# Nanobody mutations at the surface of a Kordiimonas cysteine hydrolase family protein

The target is a cysteine hydrolase family protein from Kordiimonas, possibly a single domain of it. The site spans a strand, neighbouring loops and a helix, and includes exposed backbone and two prominent glutamates.

Target sequence: MEIALLIIDVQKAMDHPKWGERNNPGAEEVMKRMLDRARSENWPVFHIQDCSSDPSSPYRAGQPLHDFKDEVKPTGGETIIQKTTGNAFYETELDTVLKAKQISKLVVMGVHTQHCVRATVEAAIENGYETSVLADAVVATAMNGMSADNVQEQILTKFEEMNVKINYLSDFII

Starting nanobody: QVQLQESGGGLVQPGGSLRLSCAASGTTISENNMGWYRQAPGKERELVASILIDGFTVYAESVEGRFTISRDNVKNTLYLQMNSLKPEDTAMYYCRDARYNSWGQGTQVTVSS

Computed backbone of the complex, before any changes:
């Protein structure tokens, strides 16, 4: 019945040079504007925080890169879900909190399109959530000779094949 | 280094009560999502209850109304009060700190007549 904004792994760690070239250089501004819109509409907001078990990862807890980026800084009344795998539903409170708040629809943004976003979107569908992805607010990286834009396009195509709706910021700010 | 030590398990009759404790060190539990999970023989580990950073609590449907999660931020200790216990609650119970992906060793709860 109710719709929520799901923000995946938008932490300072995403700017670390190890990830290489990314697409959507304006994505953080789009994320900020979508978050402002969701707040004005009183949507529940879920911040997914990746907590890598790899001691060399910039996503590991206990250091500054683990913090959320300023564009999506959580406010009181918004939920933080801490995850250790690519799938935000795996061994977390996400499904239980979504059900407790009677949420059945998710709008997804965040990083990286081909990794944590994909895994979480696939799990959202498996758990029965109507799911859309904000294409101008998900960020892919280049892989093995494929540009970040080509990686993005491949994953968004797979999402459409799974009946995931592809949205843009302009669908929400009109 | 995060360490989580569970205690308070044991053998209890149906309808009885137990209180589990999880003493934490190397972490500040008020800054993390803290939870209790359980695993029965032959089953996957499942979330029982969690208290989120903001104090919001969630419960598995099977335990709602019977179990209460709480924390003492001064003692840095997580609790699970388990009332009206059923044989289906028999499992190894684990404390989890989600920020550091840390698990305790577990404490056995056995409910049988």

Numbering is sequential along each chain and follows no antibody scheme. All structures and outcomes are computed predictions, untested by experiment.

Initially, binder Asn33 and Arg99 hydrogen-bond to the target strand carrying Ile80 and Gln82. Binder Tyr37, Arg45 and Arg96 engage target Glu91, while binder Leu47, Ser50, Leu52 and Val58 surround target Glu93. Each candidate mutates the running best nanobody and is compared with it; mutations carry forward only where stated.

1. Ile53 to Leu with Tyr100 to Leu is predicted to weaken binding. In CDR2, either side chain at position 53 rests against target Ile80. In CDR3, Tyr100 lies against target Ala61, which leucine only grazes. Losing the broad ring is a plausible cause, though neither mutation is tested alone.

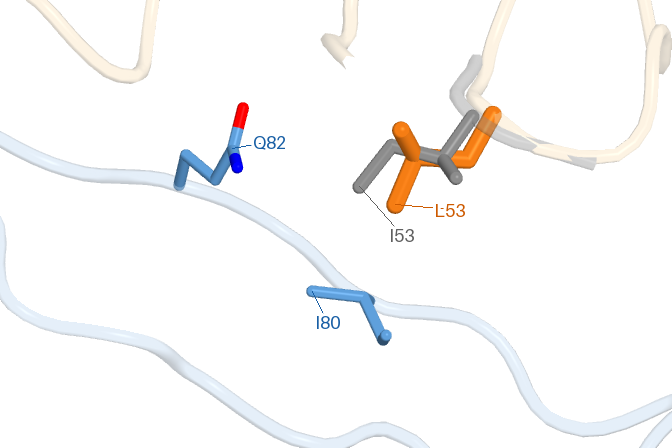
Ile53 to Leu near target Ile80 and Gln82, with the old side chain gray, the new one orange and target residues blue. Here and below, any dashes link polar atoms that lie close in one sampled model; a bond that most other predictions lack is treated as absent in the text.

2. Asn33 to Tyr ranks far worse. This CDR1 asparagine hydrogen-bonds to the backbone of target Ile80, while its own backbone bonds to target Gln82. With tyrosine, the nanobody cannot be placed reliably, suggesting that a bulky ring cannot replace the small amide against the strand.

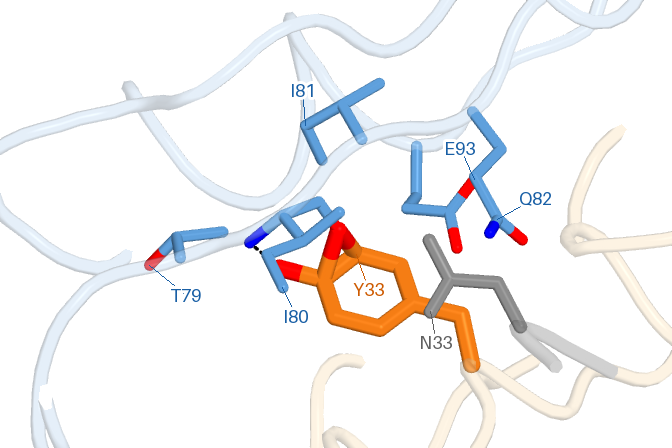
Asn33 to Tyr near target Ile80, Gln82 and Glu93.

3. Ala98 to Ser with Asn101 to Gln leaves predicted affinity about the same. Within CDR3, position 98 remains in marginal contact. The longer Gln101 loses a hydrogen bond to target Ser53 but meets target Cys51 as well as Thr84, possibly an even trade.

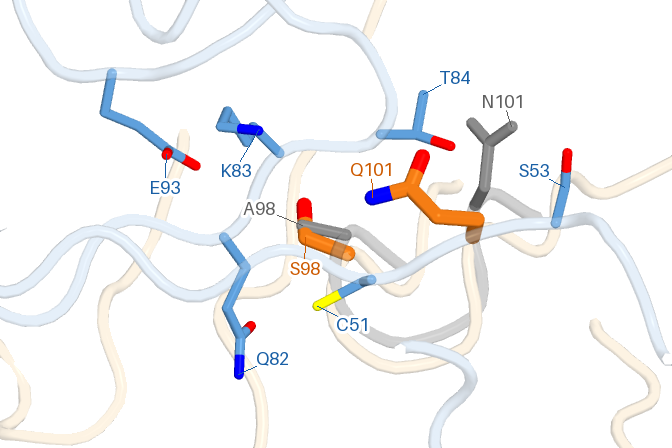
Ala98 to Ser and Asn101 to Gln near target Cys51, Ser53, Gln82 and Thr84.

4. Asn33 to Asp with Tyr100 to Trp gives a much poorer predicted binder. No dependable arrangement emerges to preserve the original contacts with target Ile80, Gln82 and Ala61. Aspartate adds charge and lacks the amide's hydrogen-bond donor, which may matter beside the target backbone, but the larger tryptophan could also contribute.

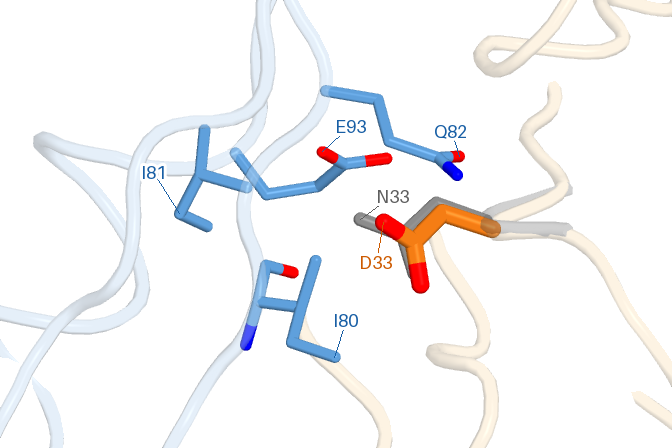
Asn33 to Asp, overlaid on the earlier pose, near target Ile80, Gln82 and Glu93.

5. With Leu52 to Arg, predicted affinity decreases sharply. The CDR2 leucine sits against target Glu93; arginine merely brushes it and target residues 79 to 81, forming no salt bridge. Binder Ile53 also loses target Ile80, and binder Val58 loses target Glu93. The long, charged side chain apparently disturbs the surrounding fit.

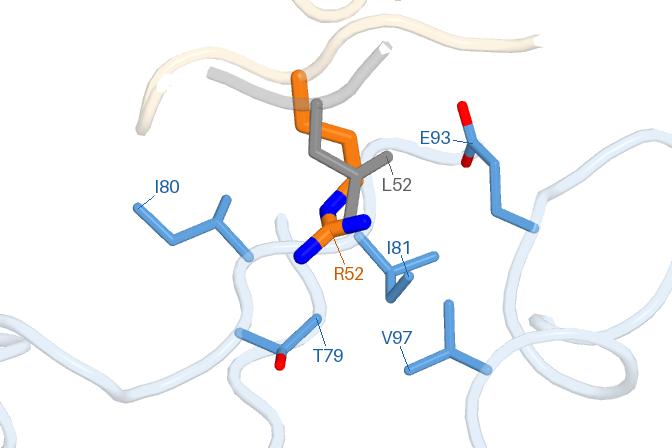
Leu52 to Arg near target Thr79, Ile80, Ile81 and Glu93.

6. Asn33 to Pro with Ala98 to Val is expected to be a far weaker binder. The complex has no trustworthy geometry. Proline lacks both the side-chain amide and a backbone NH, so it probably disrupts bonding to target Ile80 and Gln82. Added bulk at position 98, previously in light contact, may share responsibility.

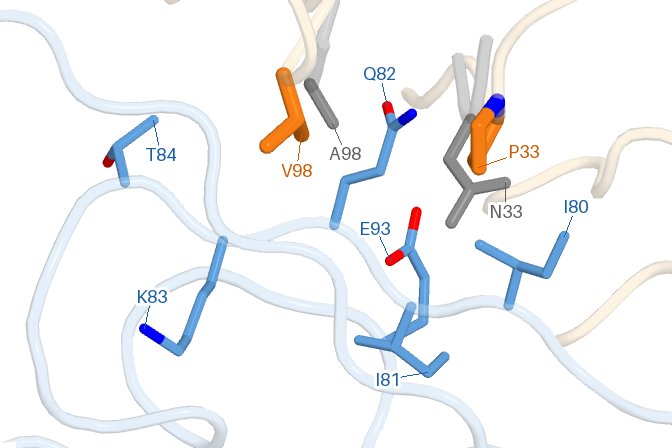
Asn33 to Pro and Ala98 to Val near target Ile80, Gln82 and Thr84.

7. Arg99 to Leu is predicted to strengthen binding and becomes the running best. Leucine keeps this CDR3 position against target Ala61 and Gln82, although its backbone hydrogen bond to Gln82 is absent here. No new contact explains the gain; a compact nonpolar side chain may suit this patch better than a flexible, charged one with no salt-bridge partner.

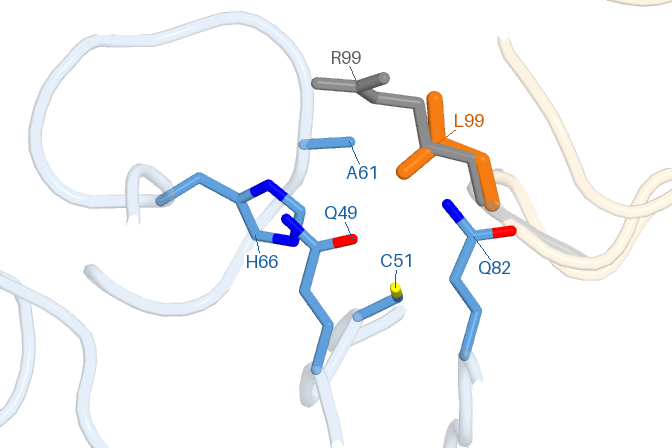
Arg99 to Leu near target Ala61, His66 and Gln82.

8. Asp54 to Asn with Ala98 to Ser ranks better, and both mutations carry forward. In CDR2, Asp54 scarcely reaches target Glu78, whereas asparagine hydrogen-bonds to its backbone. Ser98 settles against target Gln82. Binder Leu99 gains the backbone bond to Gln82, and binder Phe56 regains its initial contact with target Val97. Replacing a negative charge with a donor near a glutamate is a plausible benefit. Ser98 also appears in the neutral candidate 3, but neither pairing isolates its effect.

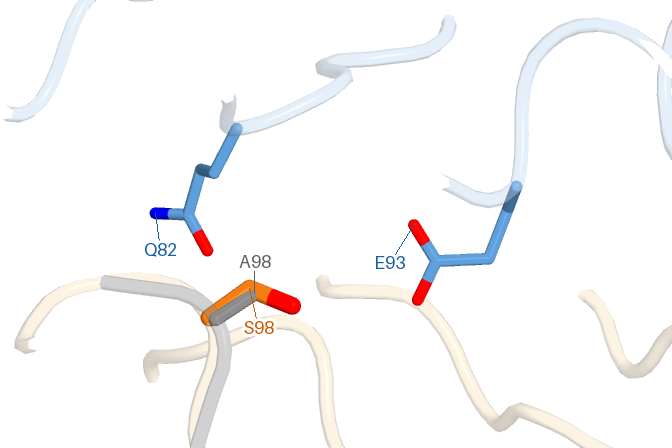
Ala98 to Ser near target Gln82 and Glu93.

9. Ile53 to Thr with Phe56 to Met is a better predicted binder and the new running best. Both CDR2 positions lose contact: threonine only skims target Ile80 and Gln82, and methionine keeps target Val97 without phenylalanine's reach to Ala100 and Lys101. Binder Asn101, meanwhile, recovers its starting hydrogen bond to target Ser53. The local contacts do not explain the improvement, though less bulk may let the nanobody seat better.

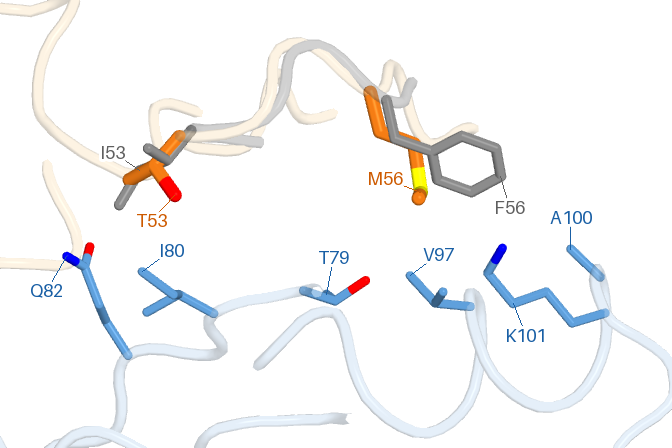
Ile53 to Thr and Phe56 to Met near target Ile80, Val97, Ala100 and Lys101.

10. Arg96 to Leu ranks about the same. The CDR3 arginine hydrogen-bonds to the backbone of target Glu91, while leucine makes only glancing contact. That bond appears dispensable in this setting.

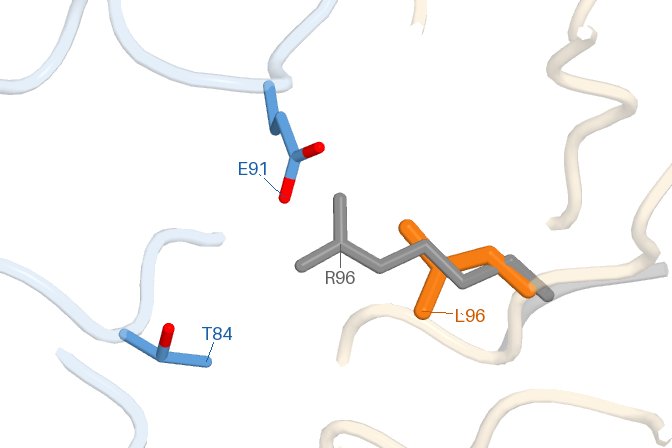
Arg96 to Leu near target Thr84 and Glu91.

11. With Arg96 to Lys, predicted affinity is essentially unchanged. Lysine preserves the positive charge and the bond to the target Glu91 backbone. Binder Val58 loses contact with target Glu93 at no evident net cost.

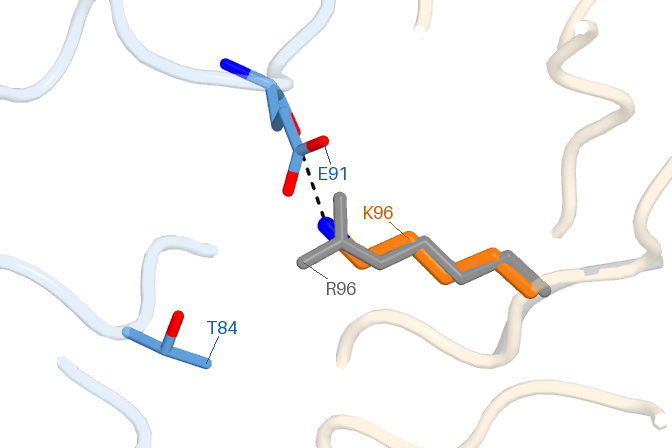
Arg96 to Lys near target Thr84 and Glu91.

12. Leu52 to Ile with Leu99 to Phe is a comparable predicted binder. Both positions keep their contacts, with Ile52 adding target Thr79 and Phe99 adding target His66. These hydrophobic replacements seem tolerated together, but touching more of the target brings no advantage.

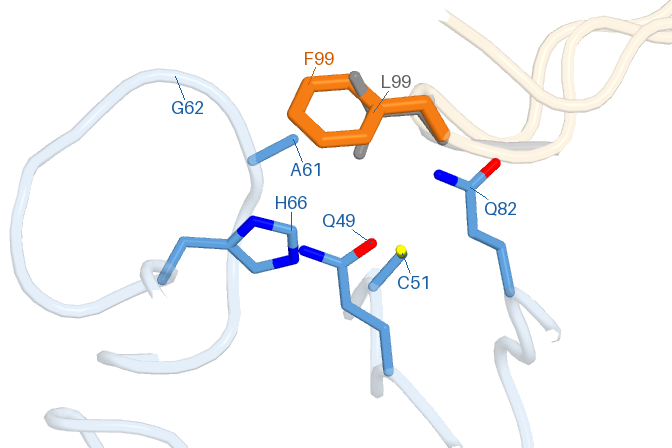
Leu99 to Phe near target Ala61, His66 and Gln82.

13. Ser50 to Pro with Arg96 to Thr is predicted to weaken binding greatly. In CDR2, proline stays against target Glu93 but loses serine's hydrogen bond, and Thr96 has no persistent partner. Binder Tyr37 loses packing against target Glu91, binder Val58 exchanges target Glu93 and Val97 for Ala100, and binder Met56 reaches target Lys101. Since candidate 10 tolerates losing the Arg96 bond, proline is the likelier cause, although threonine is not tested separately.

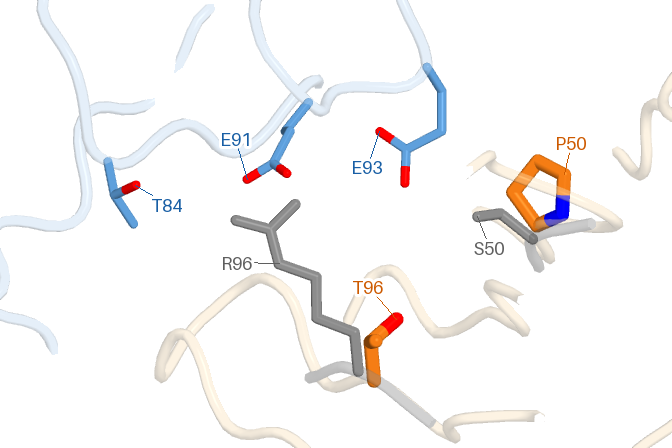
Ser50 to Pro and Arg96 to Thr near target Thr84, Glu91 and Glu93.

14. Arg96 to Ser with Leu99 to Asp ranks much worse. The nanobody's placement is too uncertain to assign new contacts. Aspartate would put a charge where leucine covers target Ala61 and Gln82, probably at a desolvation cost, and serine may be too short to reach target Glu91.

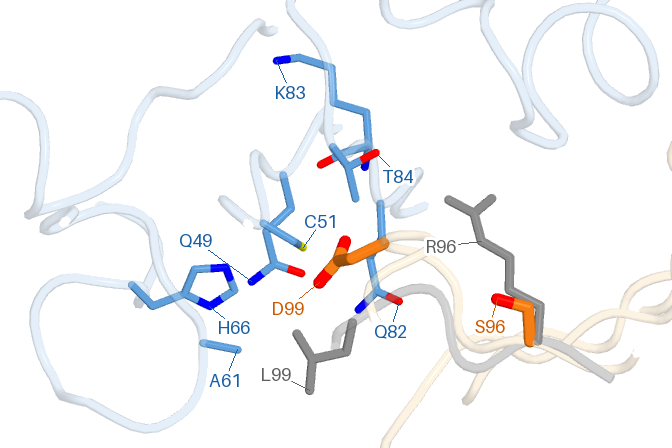
Arg96 to Ser and Leu99 to Asp, overlaid on the earlier pose, near target Ala61, Gln82 and Thr84.

15. With Ser50 to Arg and Leu99 to Asn, predicted affinity decreases steeply. No reliable binding geometry is found. Arginine may crowd serine's place beside target Glu93 despite its complementary charge, while asparagine makes the contact with target Ala61 polar. Their effects cannot be separated.

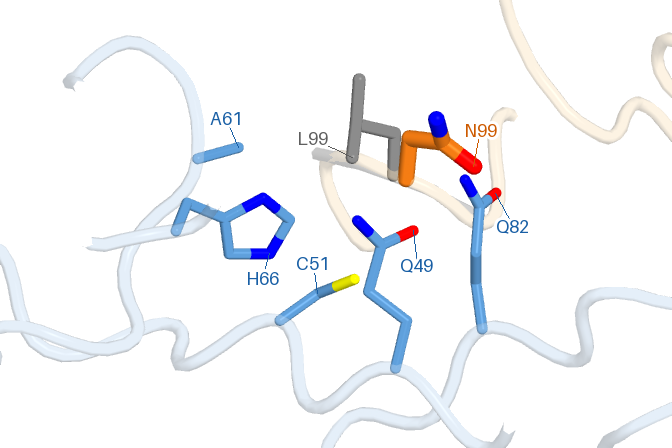
Leu99 to Asn, overlaid on the earlier pose, near target Ala61, His66 and Gln82.

16. Ser50 to Asp is expected to be a much weaker binder. The hydroxyl that bonds to target Glu93 gives way to a carboxylate pressed against that same glutamate. Charge repulsion and the lost bond likely outweigh a new hydrogen bond from binder Asn33 to Glu93.

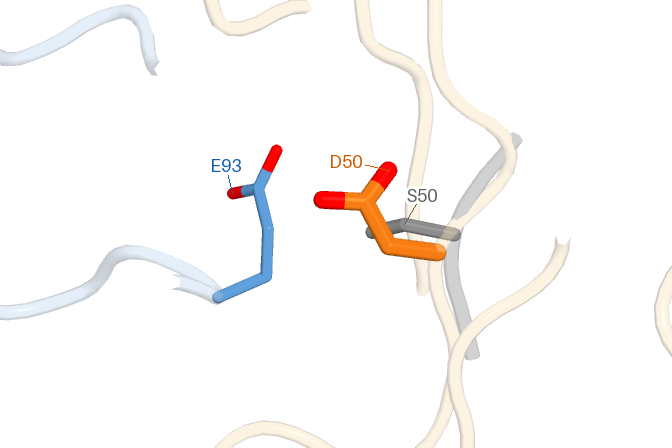
Ser50 to Asp beside target Glu93.

17. Met56 to Phe with Leu99 to Arg, restoring two starting residues, gives a far poorer predicted binder. Phe56 adds target Ala100 to its Val97 contact, and binder Asn54 gains a bond to the target Gly77 backbone. However, Arg99 keeps target Gln82 but loses Ala61, and binder Trp103 parts from target Glu91. The direction agrees with candidates 7 and 9, without showing how the loss divides.

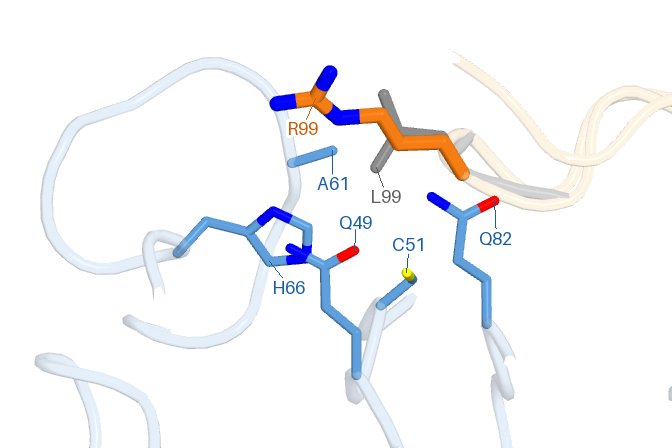
Leu99 to Arg near target Ala61, His66 and Gln82.

Candidate 9 is the overall best, carrying Ile53 to Thr, Asp54 to Asn, Phe56 to Met, Ala98 to Ser and Arg99 to Leu. It ranks far better than the start, and its interface is predicted with confidence.

Final nanobody: QVQLQESGGGLVQPGGSLRLSCAASGTTISENNMGWYRQAPGKERELVASILTNGMTVYAESVEGRFTISRDNVKNTLYLQMNSLKPEDTAMYYCRDSLYNSWGQGTQVTVSS

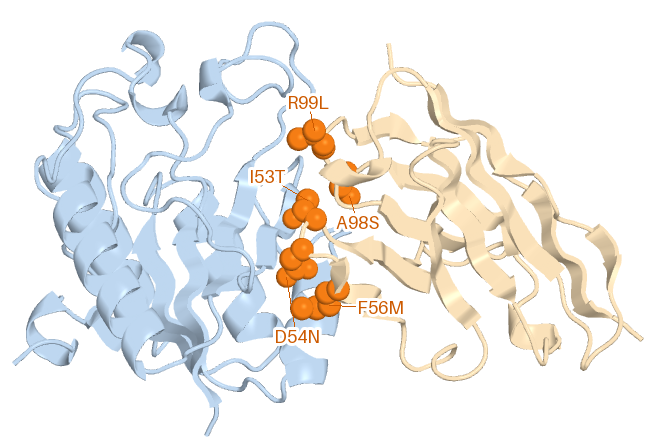
The final complex, with the target pale blue, the binder pale orange and side chains that differ from the start as orange spheres.

The predictions favor small, neutral hydrogen-bonding residues at two binder positions: Asn33 against target Ile80 and Gln82, and Ser50 against target Glu93. Nonpolar binder Leu47, Leu52, Met56 and Val58 cover the target helix from Glu93 to Val97. Framework Tyr37, Arg45 and Trp103, never varied here, hold target Glu91 through a hydrogen bond, a salt bridge and packing, while binder position 96 accepts arginine, lysine or leucine. Over target Ala61, a hydrophobic residue is favored at binder position 99, alongside Tyr100. Binder Asn54 with Ser98, and Thr53 with Met56, are supported as pairs.

The predictions disfavor tyrosine at binder position 33, an acid at 50 and arginine at 52. Paired mutations also argue, less directly, against other replacements of Asn33 or Ser50 and against polar residues at 99. Neither an opposite charge near target Glu93 nor additional contacts are enough by themselves to raise predicted affinity.